# Tuning a nanobody against a Micrococcales NUDIX hydrolase

The starting design is a nanobody (VHH) that rests its three CDRs and part of its framework against a NUDIX hydrolase from Micrococcales.

Target sequence: MSAESFEQPLVSVDVVPLHLGADGTLRVTLGPRQFAPHLGEPALPGVLMGRERSVEAAARALRTKTGIEAEVLLRDVGVFDSPARDPRGPTMAVTKLALGPARDLAPGPPALAVPVAALGPLPFDHAAMIAAAVRSLAAQIWQDREMARALLGAEFTTRTATALQRELEQAAGQAVRADASNMKRRLLATGWVRPTDRVALPEGATGRPSTVWEWEPGTA

Starting design: QVQLQESGGGLVQAGGSLRLSCAASGTSISTYVGGWYRQAPGKEREFVATISSGGETLYADSVKGRFTISRDNAKNTVYLQMNSLKPEDTAVYYCAVTRFSASSPSGQKSYWGQGTQVTVSS

Modelled complex:
Amino acid sequence: MSAESFEQPLVSVDVVPLHLGADGTLRVTLGPRQFAPHLGEPALPGVLMGRERSVEAAARALRTKTGIEAEVLLRDVGVFDSPARDPRGPTMAVTKLALGPARDLAPGPPALAVPVAALGPLPFDHAAMIAAAVRSLAAQIWQDREMARALLGAEFTTRTATALQRELEQAAGQAVRADASNMKRRLLATGWVRPTDRVALPEGATGRPSTVWEWEPGTA
Amino acid sequence: QVQLQESGGGLVQAGGSLRLSCAASGTSISTYVGGWYRQAPGKEREFVATISSGGETLYADSVKGRFTISRDNAKNTVYLQMNSLKPEDTAVYYCAVTRFSASSPSGQKSYWGQGTQVTVSS
């Protein structure tokens, strides 16, 4: 055995569960905190990892803190290790992004699905985690077919894709440039999706219907 | 420079009502989430209520049905109507406005007021 002990931070796994509302707004799922500090405040689902693998801890955090039980796409976001981030003691957070449809990621009360643009103050460094997850999504969504499919679903419209891209640009502090024309070019350039002959108006939207896109068939 | 000034606190009997106001200057708060928080002696600051820029509200369980948050963007002001007050509502009440920004390392920009005392006698 080692002759010296070595103090280590506790490790938590925190998850940023994101989905797309019917109107194309990006929403994050929060749960009420079950313990002090910040008892009852909306917060990201998170648990201490203990002896689990981080993906197992992420699933447990989603289930126990927000009621999300579906299998969802996970991606790594980063590590949050400021010495004072958790007033209970030194804690390093391994943060993951979870993506999927609203039916999987917005199970209803006590969980809250909050538009990212409407977030108030959050406990700990959870706002920083959401910011990093949104930057990661903005940087990777058109390079990662699984991310795009998880967020946009089996079919989507040009309007929905454009609204999502505009929200990601705005949230990342970029000039908001997405429009239907450049979004169509981007979608075609992926090789992942094709336009159909159908048009649709997303639920709750007004204005002209836009082209419905579908994913290129995978190998059977 | 952005400043938030709370007003409307004071001493009130249990069962009574107060209305808090939070007037902002130095920026428009129309795109911010408005919020009220409170801190009782010896306790941590706790969430009371928020109202989004679009008017959606969220309340702590302990105040639901008794407190109402509202906003008047023309007056650059957030309000908290507190009814059926109880001694456990005694605290310093703080106003905050917050805007999420993924370009910020902290993920948000917040401004806080200095607080107003609410004391509910039994």
């Amino acid at each position: 055995m080692s002759a010296e002990s070595f103090e280590q931070p506790l490790v938590s796994v925190d998850v940023v569960p994101l989905h797309l509302g019917a109107d194309g707004t990006l929403r994050v799922t929060l749960g009420p905190r079950q313990f002090a500090p910040h008892l009852g405040e909306p917060a990201l689902p998170g648990v201490l990892m203990g002896r689990e693998r981080s993906v197992e801890a992420a699933a447990r955090a989603l289930r126990t803190k927000t009621g999300i039980e579906a299998e969802v796409l996970l991606r790594d976001v980063g590590v949050f290790d400021s010495p004072a981030r958790d007033p209970r003691g030194p804690t390093m957070a391994v943060t993951k992004l979870a993506l999927g449809p609203a039916r999987d990621l917005a199970p209803g009360p006590p969980a809250l699905a909050v538009p990212v643009a409407a977030l108030g103050p959050l406990p700990f460094d959870h706002a920083a985690m959401i910011a990093a997850a949104v930057r990661s999504l903005a940087a990777q969504i058109w390079q990662d077919r699984e991310m795009a499919r998880a967020l946009l679903g089996a079919e989507f419209t040009t309007r929905t894709a454009t609204a999502l891209q505009r929200e990601l640009e705005q949230a990342a502090g970029q000039a908001v440039r997405a429009d239907a024309s450049n979004m169509k070019r981007r979608l075609l350039a992926t090789g992942w999706v094709r336009p159909t002959d159908r048009v649709a108006l997303p639920e709750g939207a007004t204005g002209r219907p836009s082209t419905v896109w579908e994913w290129e068939p995978g190998t059977a | 420079q952005v400043q938030l000034q709370e007003s409307g606190g004071g001493l009130v009997q249990a069962g009574g009502s107060l209305r808090l106001s939070c007037a902002a200057s130095g920026t428009s708060i129309s795109t911010y989430v408005g919020g009220w928080y409170r801190q009782a002696p010896g306790k941590e600051r706790e969430f009371v209520a928020t109202i989004s820029s679009g008017g959606e509200t969220l309340y702590a369980d302990s105040v639901k049905g008794r407190f109402t948050i509202s906003r008047d963007n023309a007056k650059n002001t957030v309000y908290l109507q507190m009814n059926s007050l109880k001694p456990e509502d005694t605290a310093v009440y703080y106003c905050a406005v917050t805007r999420f920004s993924a370009s910020s390392p902290s993920g948000q920009k917040s401004y806080w007021g200095q607080g107003t005392q609410v004391t509910v006698s039994s």

Numbering is sequential along each chain, with no antibody scheme. All structures and outcomes here come from computation, not measurement.

Binder residues V33, Y37 and T98 cover the target loop from A118 to P121. In CDR3, F100 lies among the target's V116, L119, I130, A131 and V134. Elsewhere, binder E44, F47 and L58 meet target P37, E41 and L112, respectively. This design is the first lead, and each mutant is built on the current lead and compared with it.

## 1. V to I at position 33

V33, in CDR1, rests on target A118 and G120. In silico, the mutant's affinity falls far below the current lead's, and the swap is dropped. No reliable pose emerges, perhaps because the loop leaves no room for another carbon.

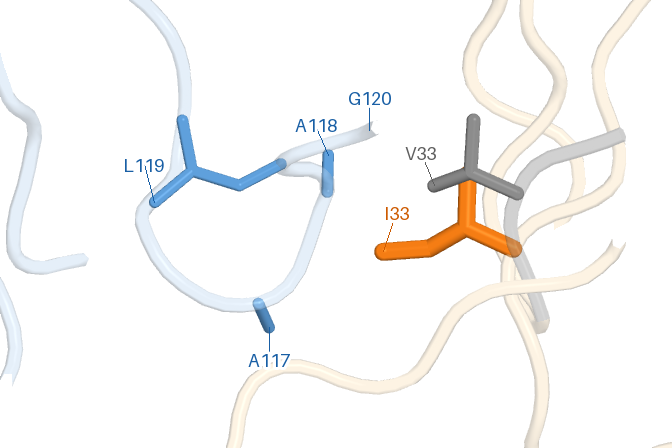
V to I at position 33, with the old side chain gray, the new one orange and target residues A117 to G120 blue. In every panel, a dashed line is a polar contact in that particular model; the discussion ignores those that don't recur across predictions.

## 2. S to A at position 52

S52, in CDR2, only grazes target A118. With alanine here, the target is predicted to find an essentially unchanged partner, so serine stays. A52 makes no lasting contact, suggesting that the hydroxyl adds little in this pose.

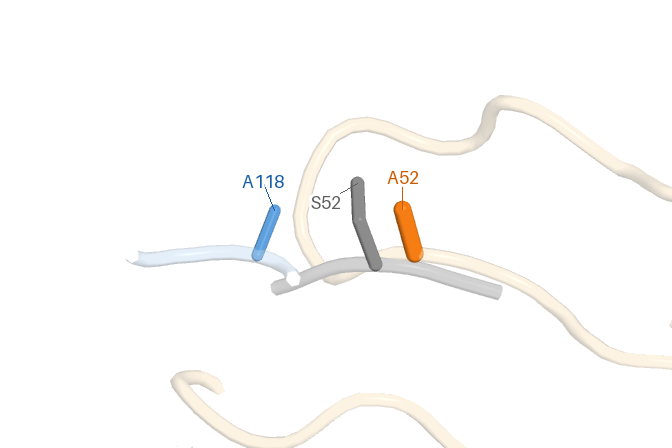
S to A at position 52, beside target A118.

## 3. S to G at position 106

S106, in CDR3, shares a backbone-to-backbone hydrogen bond with target A128. Neither mutant nor current lead is clearly the better predicted binder, and serine is retained. Glycine makes the same bond, which needs no side chain.

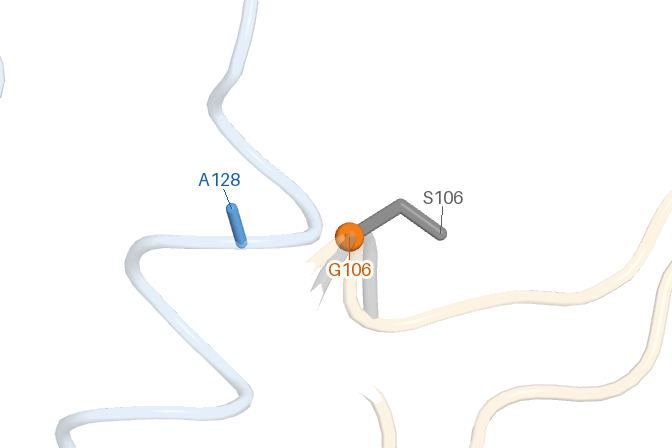
S to G at position 106, beside target A128.

## 4. V to L at position 33

Leucine replaces the CDR1 valine that touches target A118 and G120. The swap makes predicted binding much weaker and is discarded. The complex cannot be modelled with confidence. Both leucine and isoleucine keep the site hydrophobic, so size is the likely problem.

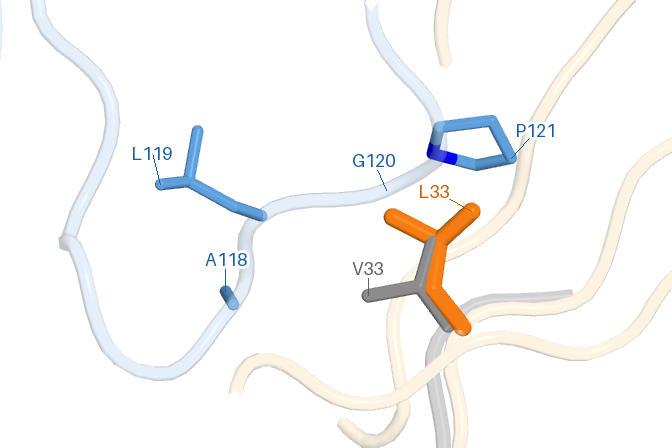
V to L at position 33, against target residues A118 to P121.

## 5. A to Q at position 102

A102, in CDR3, touches target A131, V134 and A171, and its backbone hydrogen-bonds to R135 and A171. Computed affinity improves greatly, and this mutant becomes the current lead.

Q102 itself only brushes target R135. Elsewhere, binder T50 gains a hydrogen bond to the backbone of target A118, binder E44 and F47 pick up target L39 and L112, and binder F100 loses target I130. Glutamine's own contacts do not explain the gain. It may fit the alanine's site poorly and so favor a better seating overall.

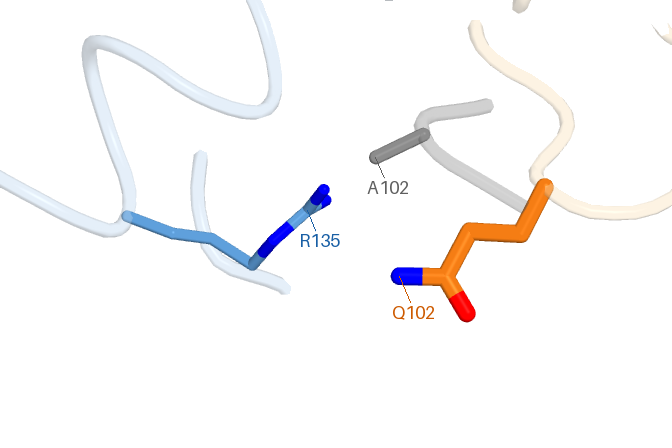
A to Q at position 102 near target R135, with the old binder laid onto the new pose.

## 6. Q to R at position 108

In the current lead, Q108 of CDR3 hydrogen-bonds to the backbone of target G120 and L122 and lies against P121 and A127. With arginine here, the target is expected to find a far looser partner, so glutamine stays. No dependable pose is found. Arginine is longer, charged and unable to accept hydrogen bonds with its side chain, so it probably cannot replace the amide.

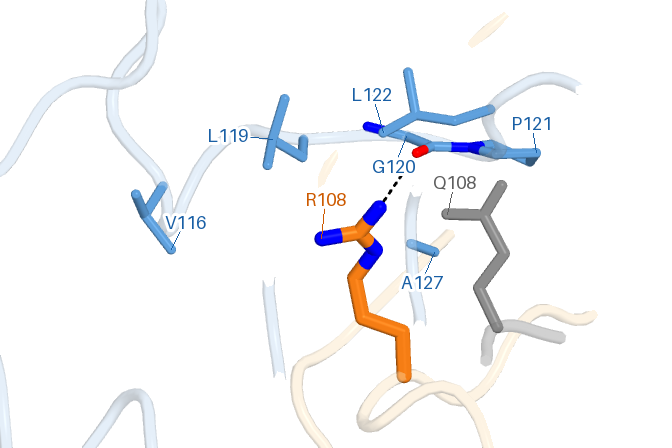
Q to R at position 108, among target V116, L119 to L122 and A127.

## 7. L to H at position 58

L58, in CDR2, now sits on target V114 and P115. Of the two designs, the current lead is by far the better predicted binder and is kept.

The pose shifts, and H58 meets target L112. The contacts that binder E44, F47 and T50 gained in mutant 5 disappear, while E44 reaches target P37 and binder F100 reaches target I130 and A171. A polar ring probably suits this hydrophobic strand poorly, undoing the improved seating.

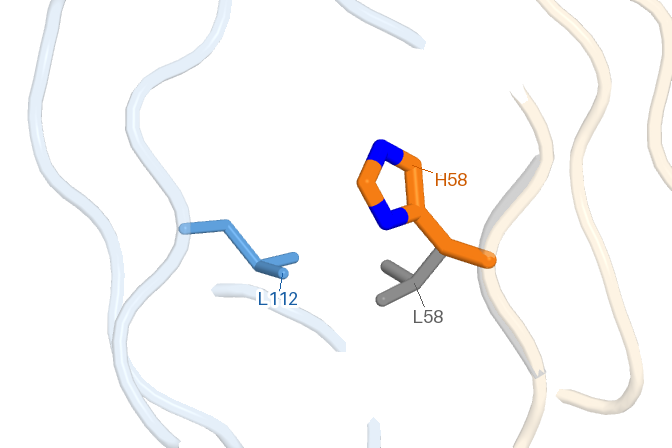
L to H at position 58 near target L112, with the old binder laid onto the new pose.

## 8. F to D at position 100

The CDR3 ring of F100 lies among target V116, L119, A127 and A131. Aspartate makes modelled binding much weaker and is rejected. The mutant has no convincing pose, plausibly because a short, charged side chain cannot cover this nonpolar patch and is costly to bury.

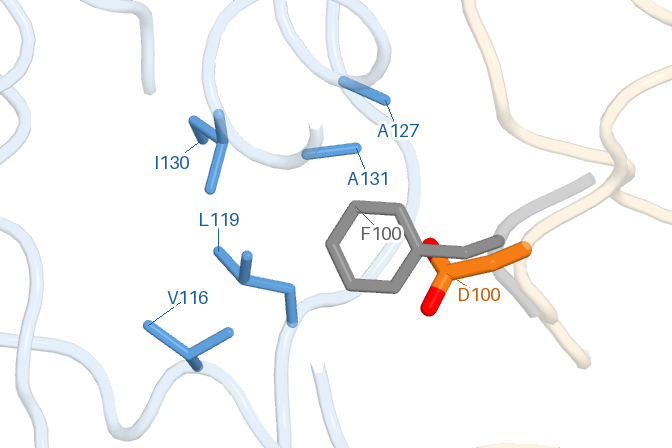
F to D at position 100, laid onto the earlier pose among target V116, L119, A127, I130 and A131.

## 9. G to F at position 107

G107, in CDR3, lightly touches A127 and A128 on a target helix. In silico, affinity declines steeply, so glycine remains. The binder cannot be placed reliably, and a ring this close to the helix may simply not fit.

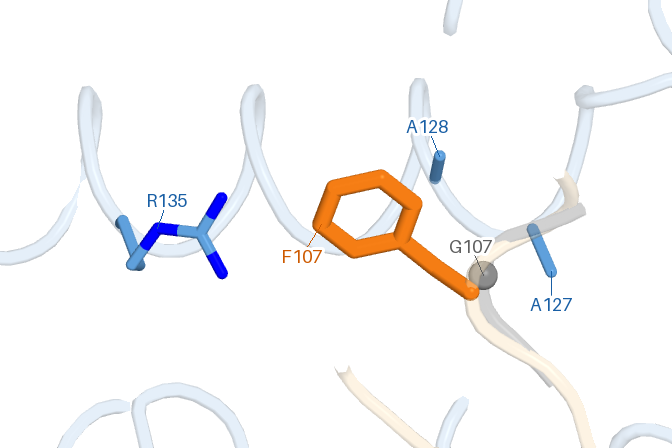
G to F at position 107, laid onto the earlier pose near target A127, A128 and R135.

## 10. G to I at position 107

Isoleucine replaces the same glycine beside target A127 and A128. The target is predicted to find this mutant a much looser partner, and the current lead stands. Again no trustworthy pose appears. Both results suggest that CDR3 needs glycine's small size or its backbone freedom here.

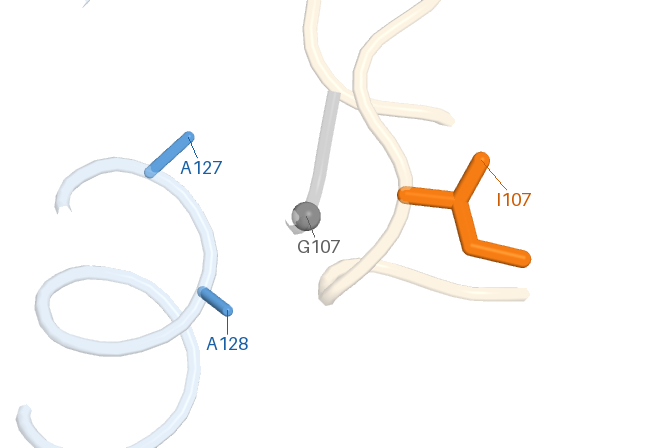
G to I at position 107, beside target A127 and A128.

## 11. S to K at position 52

Binder S52 now nestles against target A117 and A118. Between mutant and current lead, the prediction strongly favors the lead, which is kept. With lysine, the binding geometry is uncertain. Two alanines offer no partner for its charge and probably little room for its length.

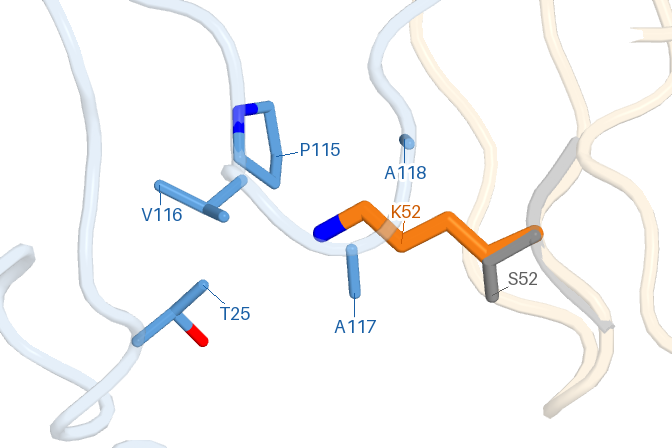
S to K at position 52, laid onto the earlier pose near target T25 and P115 to A118.

## 12. L to V at position 58

Valine shortens the CDR2 leucine that contacts target V114 and P115. The swap makes predicted binding stronger and joins Q102 in the current lead.

In this model V58 touches only target P115, and binder F100 loses target L119, so the contacts do not explain the improvement. Valine stays nonpolar, unlike histidine, and its compact shape may fit the strand more easily than leucine does.

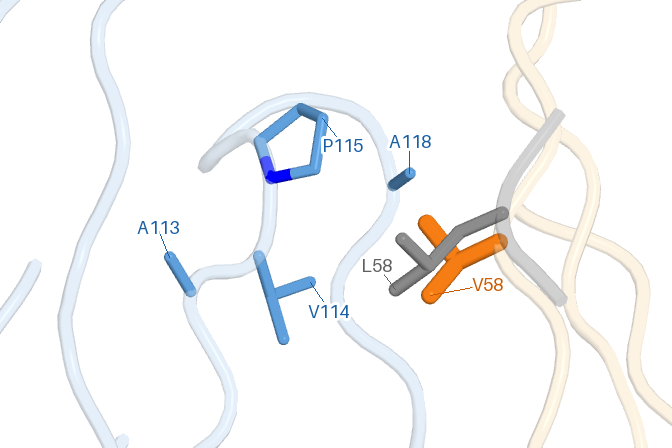
L to V at position 58, beside target A113, V114, P115 and A118.

## 13. T to V at position 98

T98, in CDR3, lies on target G120 and P121. Computed affinity is on par with the current lead's, and threonine stays. Valine has a similar shape and makes the same contacts, so shape seems to matter more here than the hydroxyl.

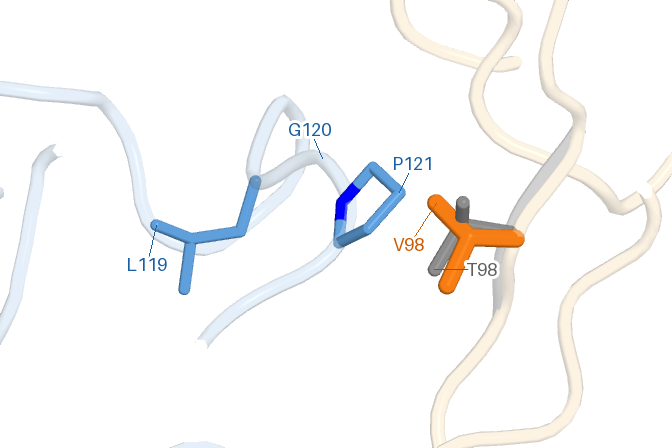
T to V at position 98, against target L119, G120 and P121.

## 14. S to E at position 52

Glutamate replaces the CDR2 serine next to target A117 and A118. The target is expected to find a far looser partner in this mutant, which is set aside. It has no well-defined pose. Both charges fare badly, whereas alanine is tolerated in the starting design, so bulk or burial of any charge is the likely cause.

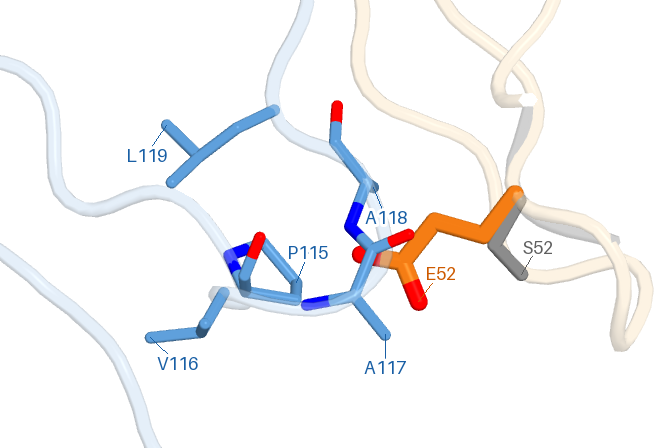
S to E at position 52, laid onto the earlier pose along target residues P115 to L119.

## 15. A to F at position 96

A96, at the base of CDR3, scarcely reaches target P121. Of the two designs, the mutant is the better predicted binder, and it becomes the current lead.

F96 covers target G120 and P121. Binder Y37 trades target P121 for E41, and binder V33 loses a contact with target L119. The ring probably fills space that alanine leaves open, and aromatic faces generally pair well with proline.

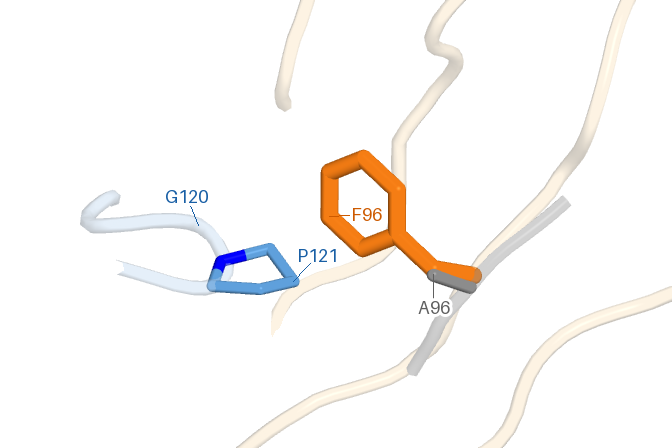
A to F at position 96, beside target G120 and P121.

## 16. Q to Y at position 108

Binder Q108 still bonds to the backbone of target G120 and L122 and touches P121 and A127. Tyrosine makes computed binding much weaker and is not kept. No credible pose results. As with arginine, a larger side chain without the amide probably cannot reproduce those bonds.

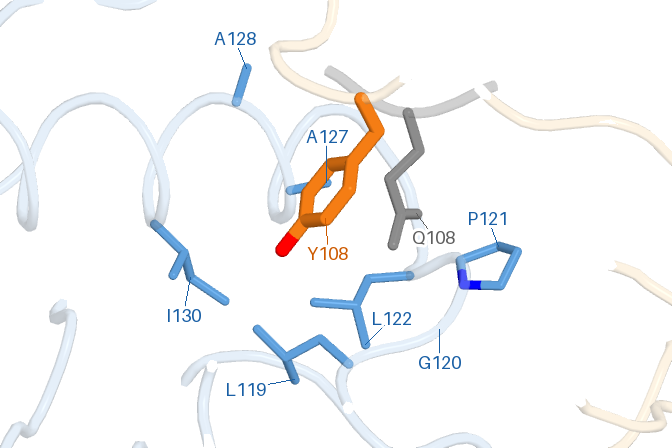
Q to Y at position 108, among target L119 to L122, A127, A128 and I130.

## 17. F to S at position 100

Binder F100 contacts target V116, L119, A127 and A131 in the current lead. In silico, affinity drops sharply with serine, so phenylalanine stays. The mutant finds no settled placement. Since neutral serine fares badly too, losing the large nonpolar ring may be enough to explain the aspartate result as well.

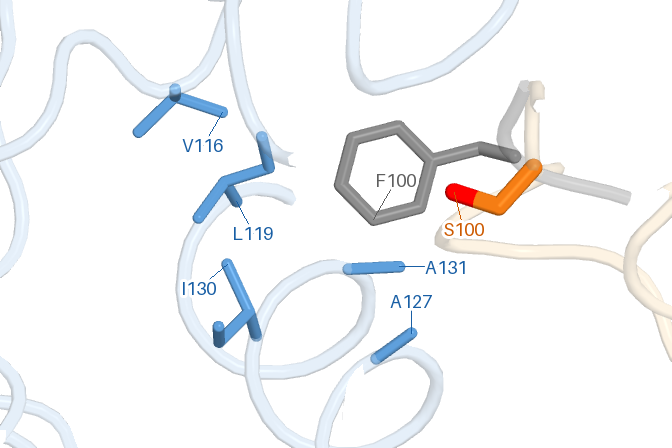
F to S at position 100, laid onto the earlier pose among target V116, L119, A127, I130 and A131.

## The final design and what the target wants

The best design carries A to Q at position 102, L to V at position 58 and A to F at position 96. Its predicted binding is far better than the starting design's, and its interface is modelled with confidence.

Final sequence: QVQLQESGGGLVQAGGSLRLSCAASGTSISTYVGGWYRQAPGKEREFVATISSGGETVYADSVKGRFTISRDNAKNTVYLQMNSLKPEDTAVYYCFVTRFSQSSPSGQKSYWGQGTQVTVSS

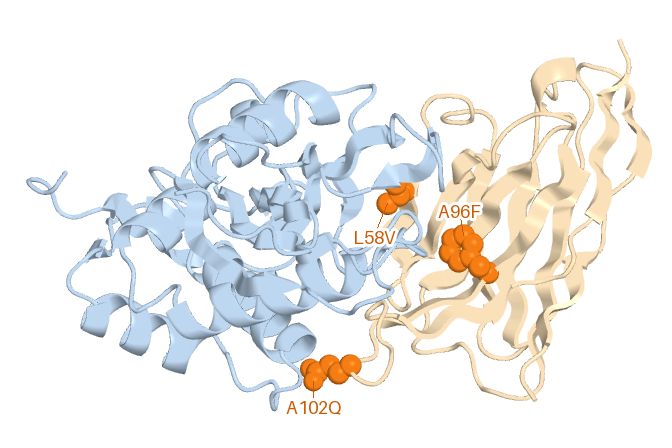
The final complex, with the target pale blue, the binder pale orange and the side chains that differ from the start as orange spheres.

The predictions favor a binder that fits closely around the target's A117 to L122 loop and covers the nonpolar strand and helix on either side. They favor aromatic rings at binder position 96, over target G120 and P121, and at position 100, between loop and helix. Compact valines do best at 33 and 58, and either threonine or valine serves at 98. The modelled hydrogen bonds go to the target's backbone, from binder T50, Q108 and the main chain at 106. Glutamine at 102 is favored over alanine, apparently through its effect on the pose.

The predictions argue against added bulk at binder positions 33 and 107, long charged residues at 52, histidine at 58, small polar residues at 100, and arginine or tyrosine in place of the amide at 108.